Reading an antibody interface on a plant cold-shock domain

The binder covers a face of the target where exposed aromatic side chains lie along β-strands, bordered by loops rich in charged residues. The target is a cold-shock domain (CSD) protein from green plants, and the binder is an antibody Fv, numbered sequentially along each chain.

Target: MGENRMTGKVKWFDDQKGYGFISPDDGGDDLFVHQSSIRSEGFRSLADGEEVEYVVESSEGRPKAIEVTGPNGNPFMQDNFS

Starting binder: VH: QVQLVQSGAEVKKPGSSVKVSCKASGGTYDIYLISWVRQAPGQGLEWMGWIIPDYGLTNYAQKFQGRVIITADESSNTAYMELNSLKSEDTAVYYCAKKIIASPPSYRYERDRFGIIWGQGTMVTVSS VL: DIVLTQTPLSLPVSLGDQASISCRSSQSLLNKYGDDNLHWYLQKPGQSPKLLIYKVSNRASGVPDRFSGSGSGTDFTLKISRVEAEDLGVYFCSQGFRNKPTTFGAGTKLELK

The two are predicted to dock like this:
């Protein structure tokens, strides 16, 4: 069993709604991501096309991305918004 | 044809709890969010929280944190809102509302797609 | 928290009048995809709210073209070109923003003079 972290790119993320989808690099189905699962020092947001790492969680039905970070497990650093 | 049917009116004493159900009809392919909103007599609308059943994800309004529990039973296509430690100011009509947030397989951002359907409401009266 | 301020709170009209209702947001509702996530509901007496206008200007299914919405960012307007009896009730603007409460304006009661 290898590590459970995967890589992908942000398909879209709506800052107002606080959710979006990630396209896995391995070509699997797109994965839901909620802002609460984004590891960030500031405002929890993702940019379209941004490279991310994440863990797939499937225990509550459909698969979703959790523990979402930038490459190499690094938390995002983003400007704050009011 | 999609409908949300809520459980019937309830009369409760202060300090008790109420659990309101919201049964949805319709497709299981779309990913949807169920919100709970209440309206005290003669007052505006107050959001309580939501659930996205397909992901087991909930979000509660800070005012209700610790008193409200929102759940879903996917086998019966029913969401529930439980409000504990009832007070007279919790007397209100409680609504569920359903919004589709994504549709497989594309999961594309759909700028112009928006729809929300409300249940008929459940009157909860809290009186001594 | 995002505050939605509706004006007026009561709007007496005669049938056939033009009516205009304002909703002002304490913060911009514009997202990076160009959507202003501001919506309008009509609640008739004894009924649940019904979606009227979504994302500022898009009429929900079955809503007559006498209803129109406009605005951007923080200032939004709902107009009714010729009020009919079926239009009476309370109009709410609303928005949803992340893990903050979905907020509603206090409502505007459209009523006969």
């Amino acid at each position: 069993m290898g590590e459970n972290r995967m890589t992908g790119k942000v398909k879209w993320f709506d800052d107002q709604k606080g959710y979006g989808f990630i396209s896995p690099d391995d070509g699997g189905d797109d994965l839901f991501v909620h802002q609460s699962s984004i590891r960030s020092e500031g405002f929890r947001s993702l940019a379209d096309g941004e490279e991310v790492e994440y863990v797939v969680e499937s225990s509550e039905g459909r698969p979703k991305a959790i523990e979402v970070t930038g490459p190499n497990g690094n938390p995002f650093m983003q400007d704050n918004f009011s | 044809q999609v409908q949300l049917v809520q459980s019937g009116a309830e009369v409760k004493k202060p300090g008790s709890s109420v659990k309101v159900s919201c049964k949805a009809s319709g497709g299981t392919y779309d990913i949807y969010l169920i919100s709970w909103v209440r309206q005290a007599p003669g007052q505006g609308l107050e959001w309580m929280g939501w659930i996205i059943p397909d992901y087991g994800l909930t979000n509660y309004a800070q005012k209700f944190q610790g008193r409200v529990i929102i759940t879903a039973d996917e086998s019966s296509n029913t969401a529930y809102m439980e409000l504990n430690s009832l007070k007279s100011e919790d007397t209100a009509v409680y609504y569920c509302a359903k919004k589709i947030i994504a549709s497989p397989p594309s999961y594309r951002y759909e700028r112009d797609r928006f729809g929300i359907i409300w249940g008929q409401g459940t009157m909860v009266t809290v009186s001594s | 928290d995002i505050v939605l301020t509706q004006t007026p709170l009561s709007l007496p009209v005669s049938l056939g009048d033009q009516a205009s209702i304002s909703c002002r947001s304490s913060q911009s509702l514009l997202n990076k995809y160009g959507d202003d996530n501001l919506h309008w509901y009509l609640q008739k007496p004894g009924q649940s709210p019904k979606l009227l206008i979504y994302k500022v200007s898009n009429r929900a299914s079955g809503v007559p073209d006498r209803f129109s919405g406009s605005g951007s960012g923080t200032d939004f307007t709902l107009k009714i070109s010729r009020v009919e009896a079926e239009d009476l009730g309370v109009y709410f603007c609303s928005q949803g923003f992340r893990n903050k409460p979905t907020t509603f304006g206090a409502g505007t009661k459209l009523e006969l003079k």

The heavy chain lies across target W12, Y19, F21, F32 and H34 and reaches R62, while the light chain meets target F13 through Q16 and the loop around D48. Every structure and every effect on binding here comes from computation, not experiment. Each variant is built on the baseline, the best design so far, and compared with it.

We begin with heavy S106D and E110R, both in CDR-H3. S106 makes a backbone hydrogen bond to target K11, and E110 has no lasting contact. The variant is predicted to engage the target more strongly than the starting design, and both changes enter the baseline. D106 forms a salt bridge with target K11, while R110 stays off the interface. Light K32 gains contact with target D15, and light L29 loses its bond to target Q16. Placing an acid beside a lysine plausibly helps, but the credit cannot be divided between the changes.

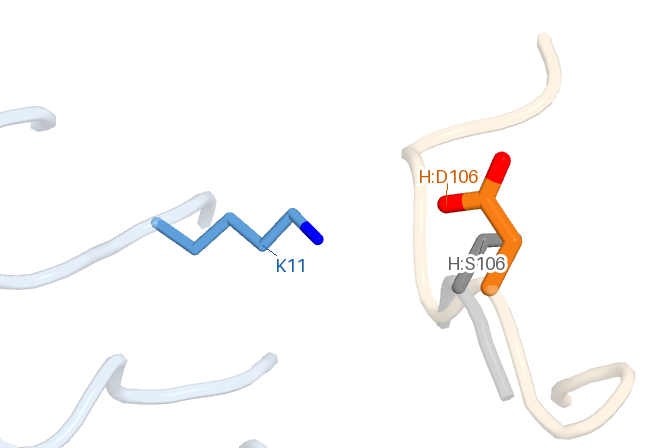
Heavy S106D beside target K11, with the old side chain gray, the new one orange and the target blue. Here and below, any dashes link polar atoms that lie close in one sampled model; the text follows the consensus of the predictions, so the two can differ.

Light T102Y replaces a CDR-L3 threonine that has no regular contact with the target. Think of it as a predicted upgrade to binding, which the baseline keeps. The tyrosine does not reach the target either, but heavy I101 now rests against target F32. The larger ring may help settle the neighboring loops, an indirect effect that the contacts do not establish.

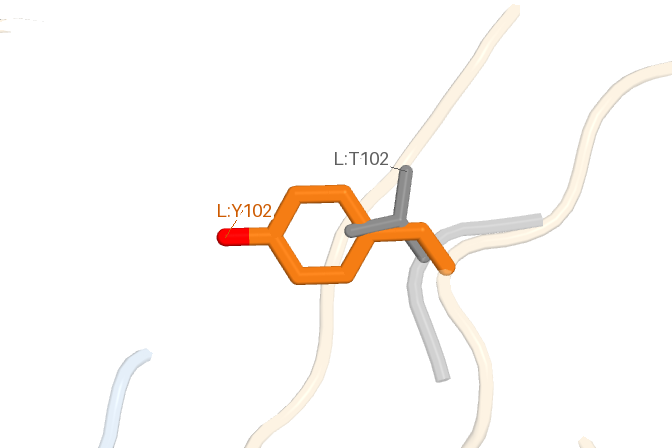
Light T102Y, with no target residue near enough to draw.

Heavy S103G removes a small CDR-H3 side chain that makes no sustained target contact. With it in place, the binder is expected to bind far worse, and the baseline stands. The model finds no convincing placement for this variant. Glycine frees the backbone, so it may loosen the loop that presents heavy I101, A102 and Y107 to the target's aromatic rings.

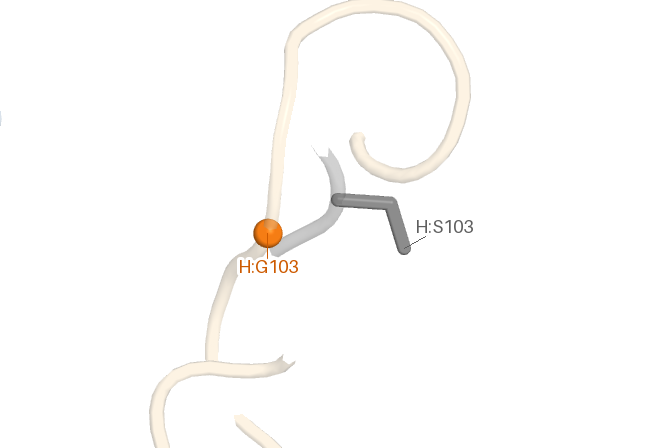
Heavy S103G, with no target residue within drawing range.

Heavy L57I and R108P come together. L57, in CDR-H2, lies against target F32 and H34, while R108, in CDR-H3, only grazes target K11 and W12. This binder should, by prediction, bind far less avidly than the baseline. No reliable arrangement of the complex emerges. Isoleucine branches closer to the backbone than leucine and may fit the rings poorly, while proline could distort CDR-H3; either might be responsible.

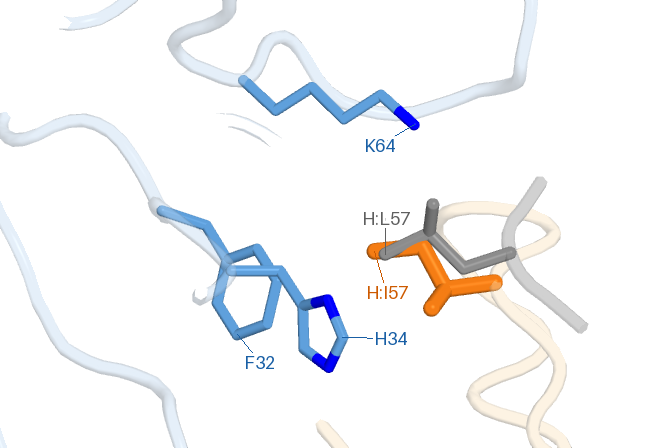
Heavy L57I with target F32, H34 and K64.

Another variant combines heavy S103G, at the serine away from the target, with heavy R108P, at the arginine brushing target K11 and W12. The modelled bond with the target is far weaker than in the baseline, and the binder's position is again unresolved. Since S103G does this alone, we learn little about the proline.

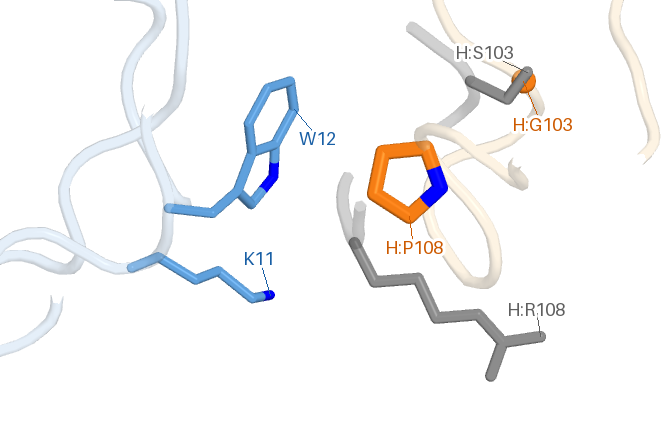
Heavy R108P and S103G, with target K11 and W12.

Heavy L33E puts an acid in CDR-H1, replacing a leucine with no persistent target contact. It yields a binder predicted to grip less firmly than the baseline. The glutamate finds no target partner. Heavy I101 loses target F32, although heavy I31 gains target F21 and light R98 rearranges its contacts. The leucine may support the nearby loops through hydrophobic packing that a charged group cannot supply.

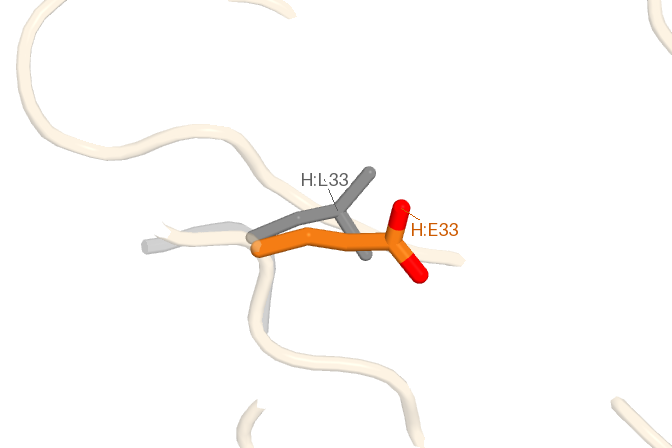
Heavy L33E, with no target residue close enough to show.

Heavy L57I is now paired with heavy S103G, altering the leucine on target F32 and H34 and the serine that sits off the interface. The variant is computed to engage the target far less strongly than the baseline. It has no trustworthy binding geometry, and because the glycine is enough to cause that, the isoleucine's effect remains hidden.

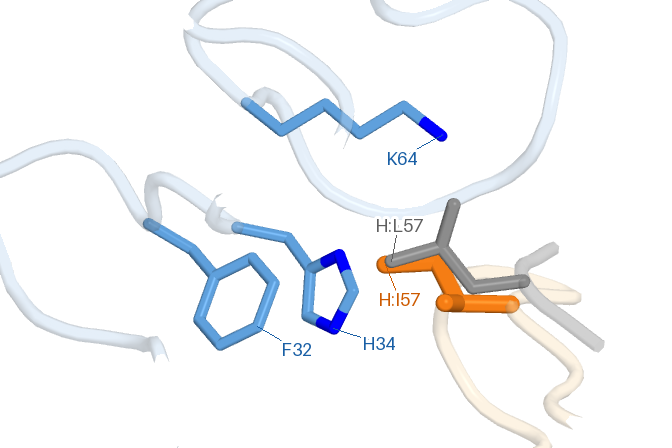
Heavy L57I alongside target F32, H34 and K64.

Heavy R111G strips a long, charged side chain from CDR-H3, at a position with no stable target contact. Read this as a predicted downgrade to binding. New contacts do appear: heavy R108 meets target W12, and heavy Y109 and light N37 meet target K17. They do not explain the decline, which may instead reflect a more flexible loop. Added contacts need not mean a better interface.

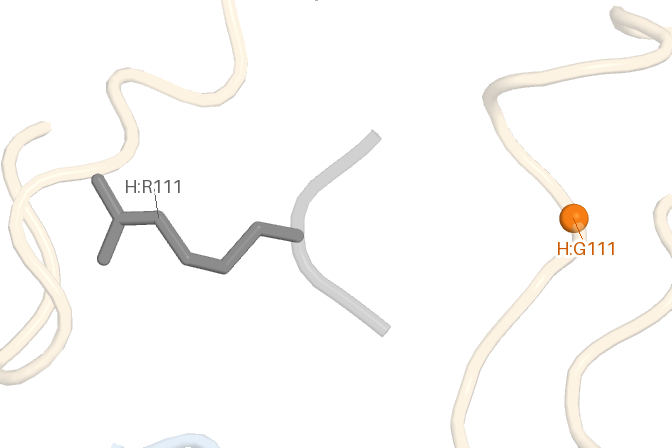
Heavy R111G, with no target residue near enough to appear.

Light Y33R changes a CDR-L1 tyrosine that lies against target W12, F13 and D48 and hydrogen-bonds to D48 and the F13 backbone. In the model, the resulting binder binds worse than the baseline. Arginine keeps the backbone bond and forms a salt bridge with target D48, but gives up the ring's packing. Light N31 also loses target D14, and light K32 loses its bond to target F13, though light L29 regains target Q16. An aromatic ring seems worth more here than an extra charge pair.

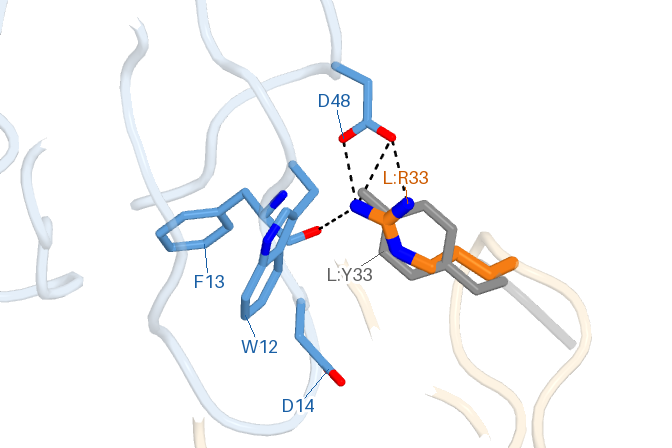
Light Y33R among target W12, F13, D14 and D48.

Heavy D54N and D106S each remove a negative charge. D54, in CDR-H2, holds target R62 through packing, a backbone hydrogen bond and a salt bridge. D106, in the current baseline, makes a backbone hydrogen bond to target K11. This binder is expected to bind less avidly than the baseline. N54 keeps the packing and backbone bond but cannot form the salt bridge, while S106 retains the bond to target K11. Heavy Y55 loses its bond to target K64, and heavy L57 and I101 come off target F32. Losing the charge pair with target R62 is a likely cost, though neither change is tested alone.

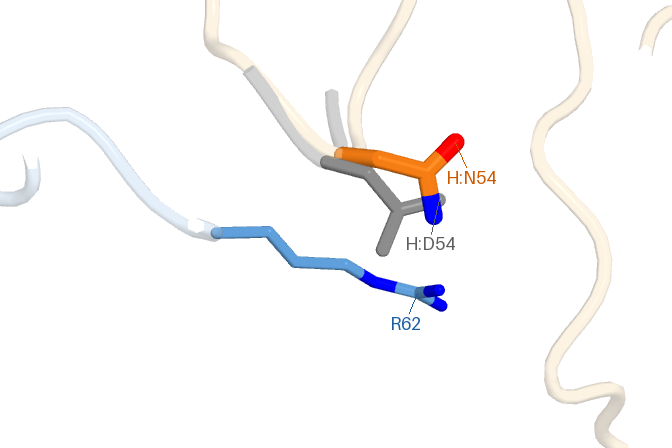
Heavy D54N next to target R62.

Heavy G56R arrives with light R98P. G56, in CDR-H2, just skims target E60. R98, in CDR-L3, hydrogen-bonds to the backbone of target D15, Q16 and R44 and lies against target G18 and F43. The predicted bond with the target is far weaker than in the baseline. R56 gains a salt bridge with target E60, but P98 only rests on target K17 and Y19, and contacts elsewhere weaken. Proline has neither arginine's hydrogen-bonding tip nor a backbone NH, so the lost network is a plausible cause. Replacing the glycine could also strain CDR-H2.

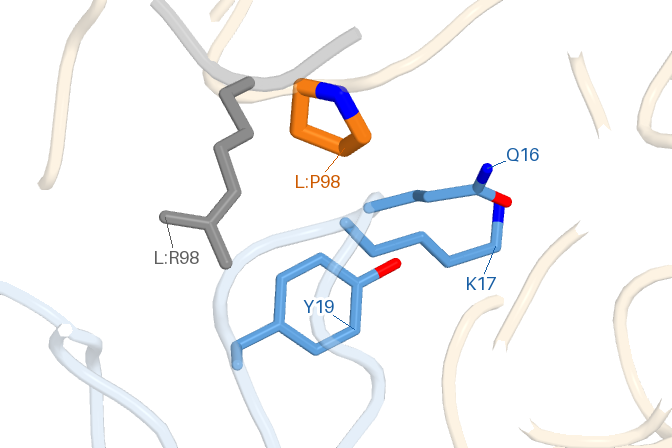
Light R98P with target Q16, K17 and Y19.

Light R98K keeps a positive charge in place of that arginine bonded to the target backbone, and comes with heavy S103G at the noncontacting serine. The pair yields a binder predicted to grip far less firmly than the baseline, with no dependable orientation on the target. Lysine offers fewer hydrogen-bond donors, but with S103G present we cannot tell whether it would serve.

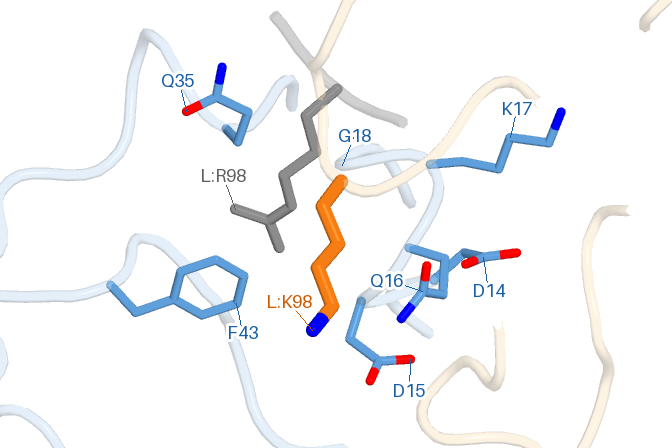
Light R98K near target D15, Q16, G18 and F43.

Light N99D swaps an amide for an acid in CDR-L3, where the asparagine hydrogen-bonds to target Q35. The variant is predicted to engage the target about as strongly as the baseline, which stays unchanged. Aspartate keeps the bond to target Q35. The two side chains are similar in shape and both accept hydrogen bonds, which may be all this spot needs.

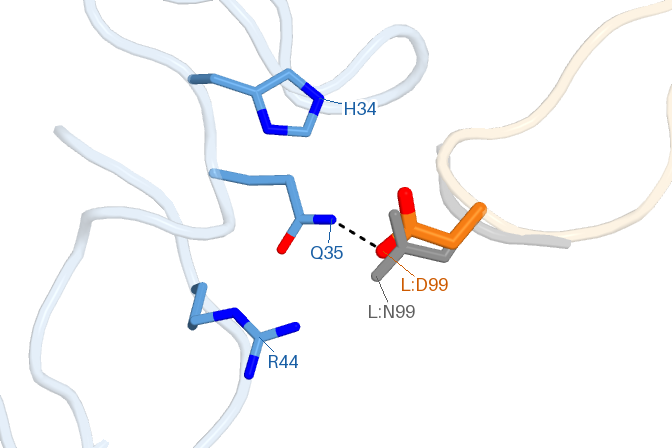
Light N99D with target H34, Q35 and R44.

Heavy L57I is tried with heavy Y107G. L57 sits on target F32 and H34. Y107, in CDR-H3, lies on target F21 and D30, hydrogen-bonds to target R62 and makes a backbone bond to target W12. Think of the pair as a large predicted downgrade. I57 keeps only target H34, and G107 makes just a backbone bond to target D30. Heavy Y109 takes up contacts with target W12 and F21, but heavy D54, Y55 and I101 each lose an interaction. Removing the ring probably costs much, although the isoleucine may share the blame.

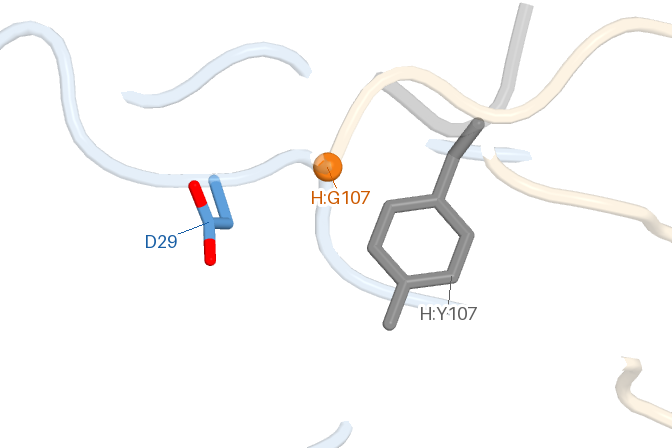
Heavy Y107G near target D29.

Heavy D30S changes a CDR-H1 residue with no consistent target contact, and heavy Y109P replaces a CDR-H3 tyrosine resting on target W12. With both in place, the binder is expected to bind worse than the baseline. S30 stays clear of the target, and P109 still touches target W12. Heavy I101 leaves target F32 as heavy I31 gains target F21. Proline may offer the tryptophan too little surface or bend the loop, but the serine's part cannot be separated.

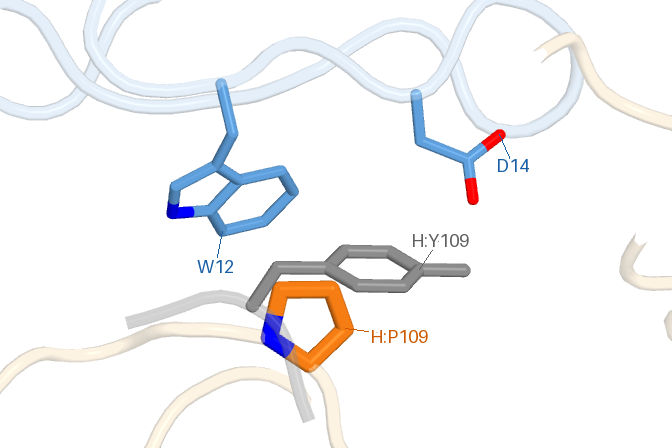
Heavy Y109P with target W12 and D14.

Heavy L33E and S103G combine changes at two positions that make no lasting contact with the target. According to the model, this binder should bind far less avidly than the baseline. It cannot be placed with confidence, as with every variant carrying S103G, so the glutamate evidently offers no rescue.

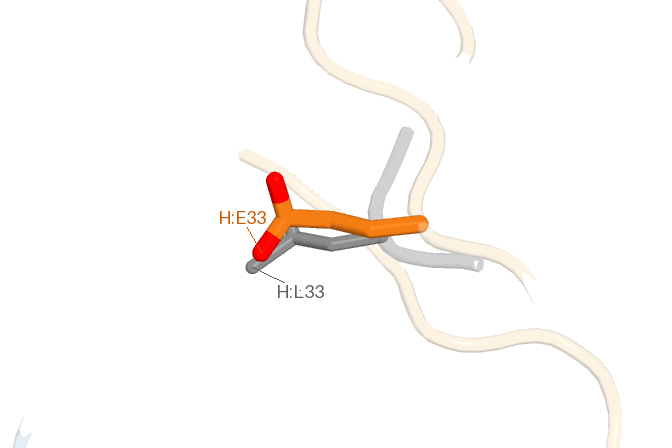
Heavy L33E, with no target residue close enough to draw.

The best design overall carries heavy S106D, heavy E110R and light T102Y. It is predicted to bind better than the start, with moderate confidence in the modelled interface.

Final binder: VH: QVQLVQSGAEVKKPGSSVKVSCKASGGTYDIYLISWVRQAPGQGLEWMGWIIPDYGLTNYAQKFQGRVIITADESSNTAYMELNSLKSEDTAVYYCAKKIIASPPDYRYRRDRFGIIWGQGTMVTVSS VL: DIVLTQTPLSLPVSLGDQASISCRSSQSLLNKYGDDNLHWYLQKPGQSPKLLIYKVSNRASGVPDRFSGSGSGTDFTLKISRVEAEDLGVYFCSQGFRNKPYTFGAGTKLELK

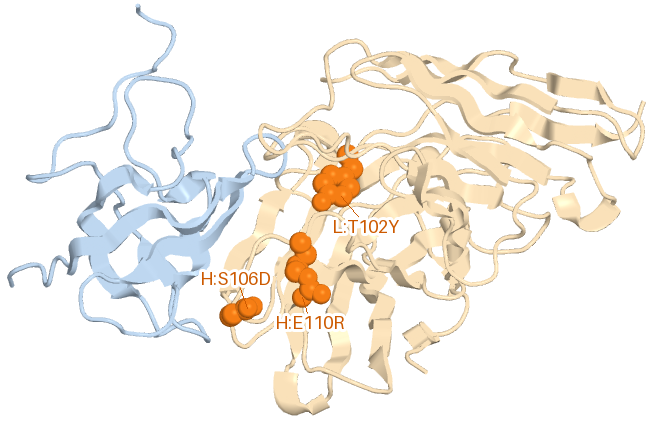
The whole final complex, with the target pale blue, the binder pale orange and the side chains that differ from the start as orange spheres.

For this target, the predictions favor aromatic and hydrophobic side chains over its exposed rings: heavy Y107 on target F21, heavy Y109 and light Y33 on target W12, and heavy Y55, L57 and I101 around target F32. At the border they favor complementary charges, with heavy D54 at target R62 and light K32 at target D48. Heavy D106 near target K11 may help too, although the final model shows only a backbone bond there. Light R98 supplies hydrogen bonds to the target backbone, while light position 99 accepts asparagine or aspartate opposite target Q35.

The predictions also favor keeping the apparent supports behind the interface: heavy L33, S103 and R111, and the new light Y102. They argue against glycine at the tested CDR-H3 positions, especially 103, and against trading ring packing or a hydrogen-bond network for a new salt bridge. Prolines in the contact loops also look risky, though they appear only alongside other changes.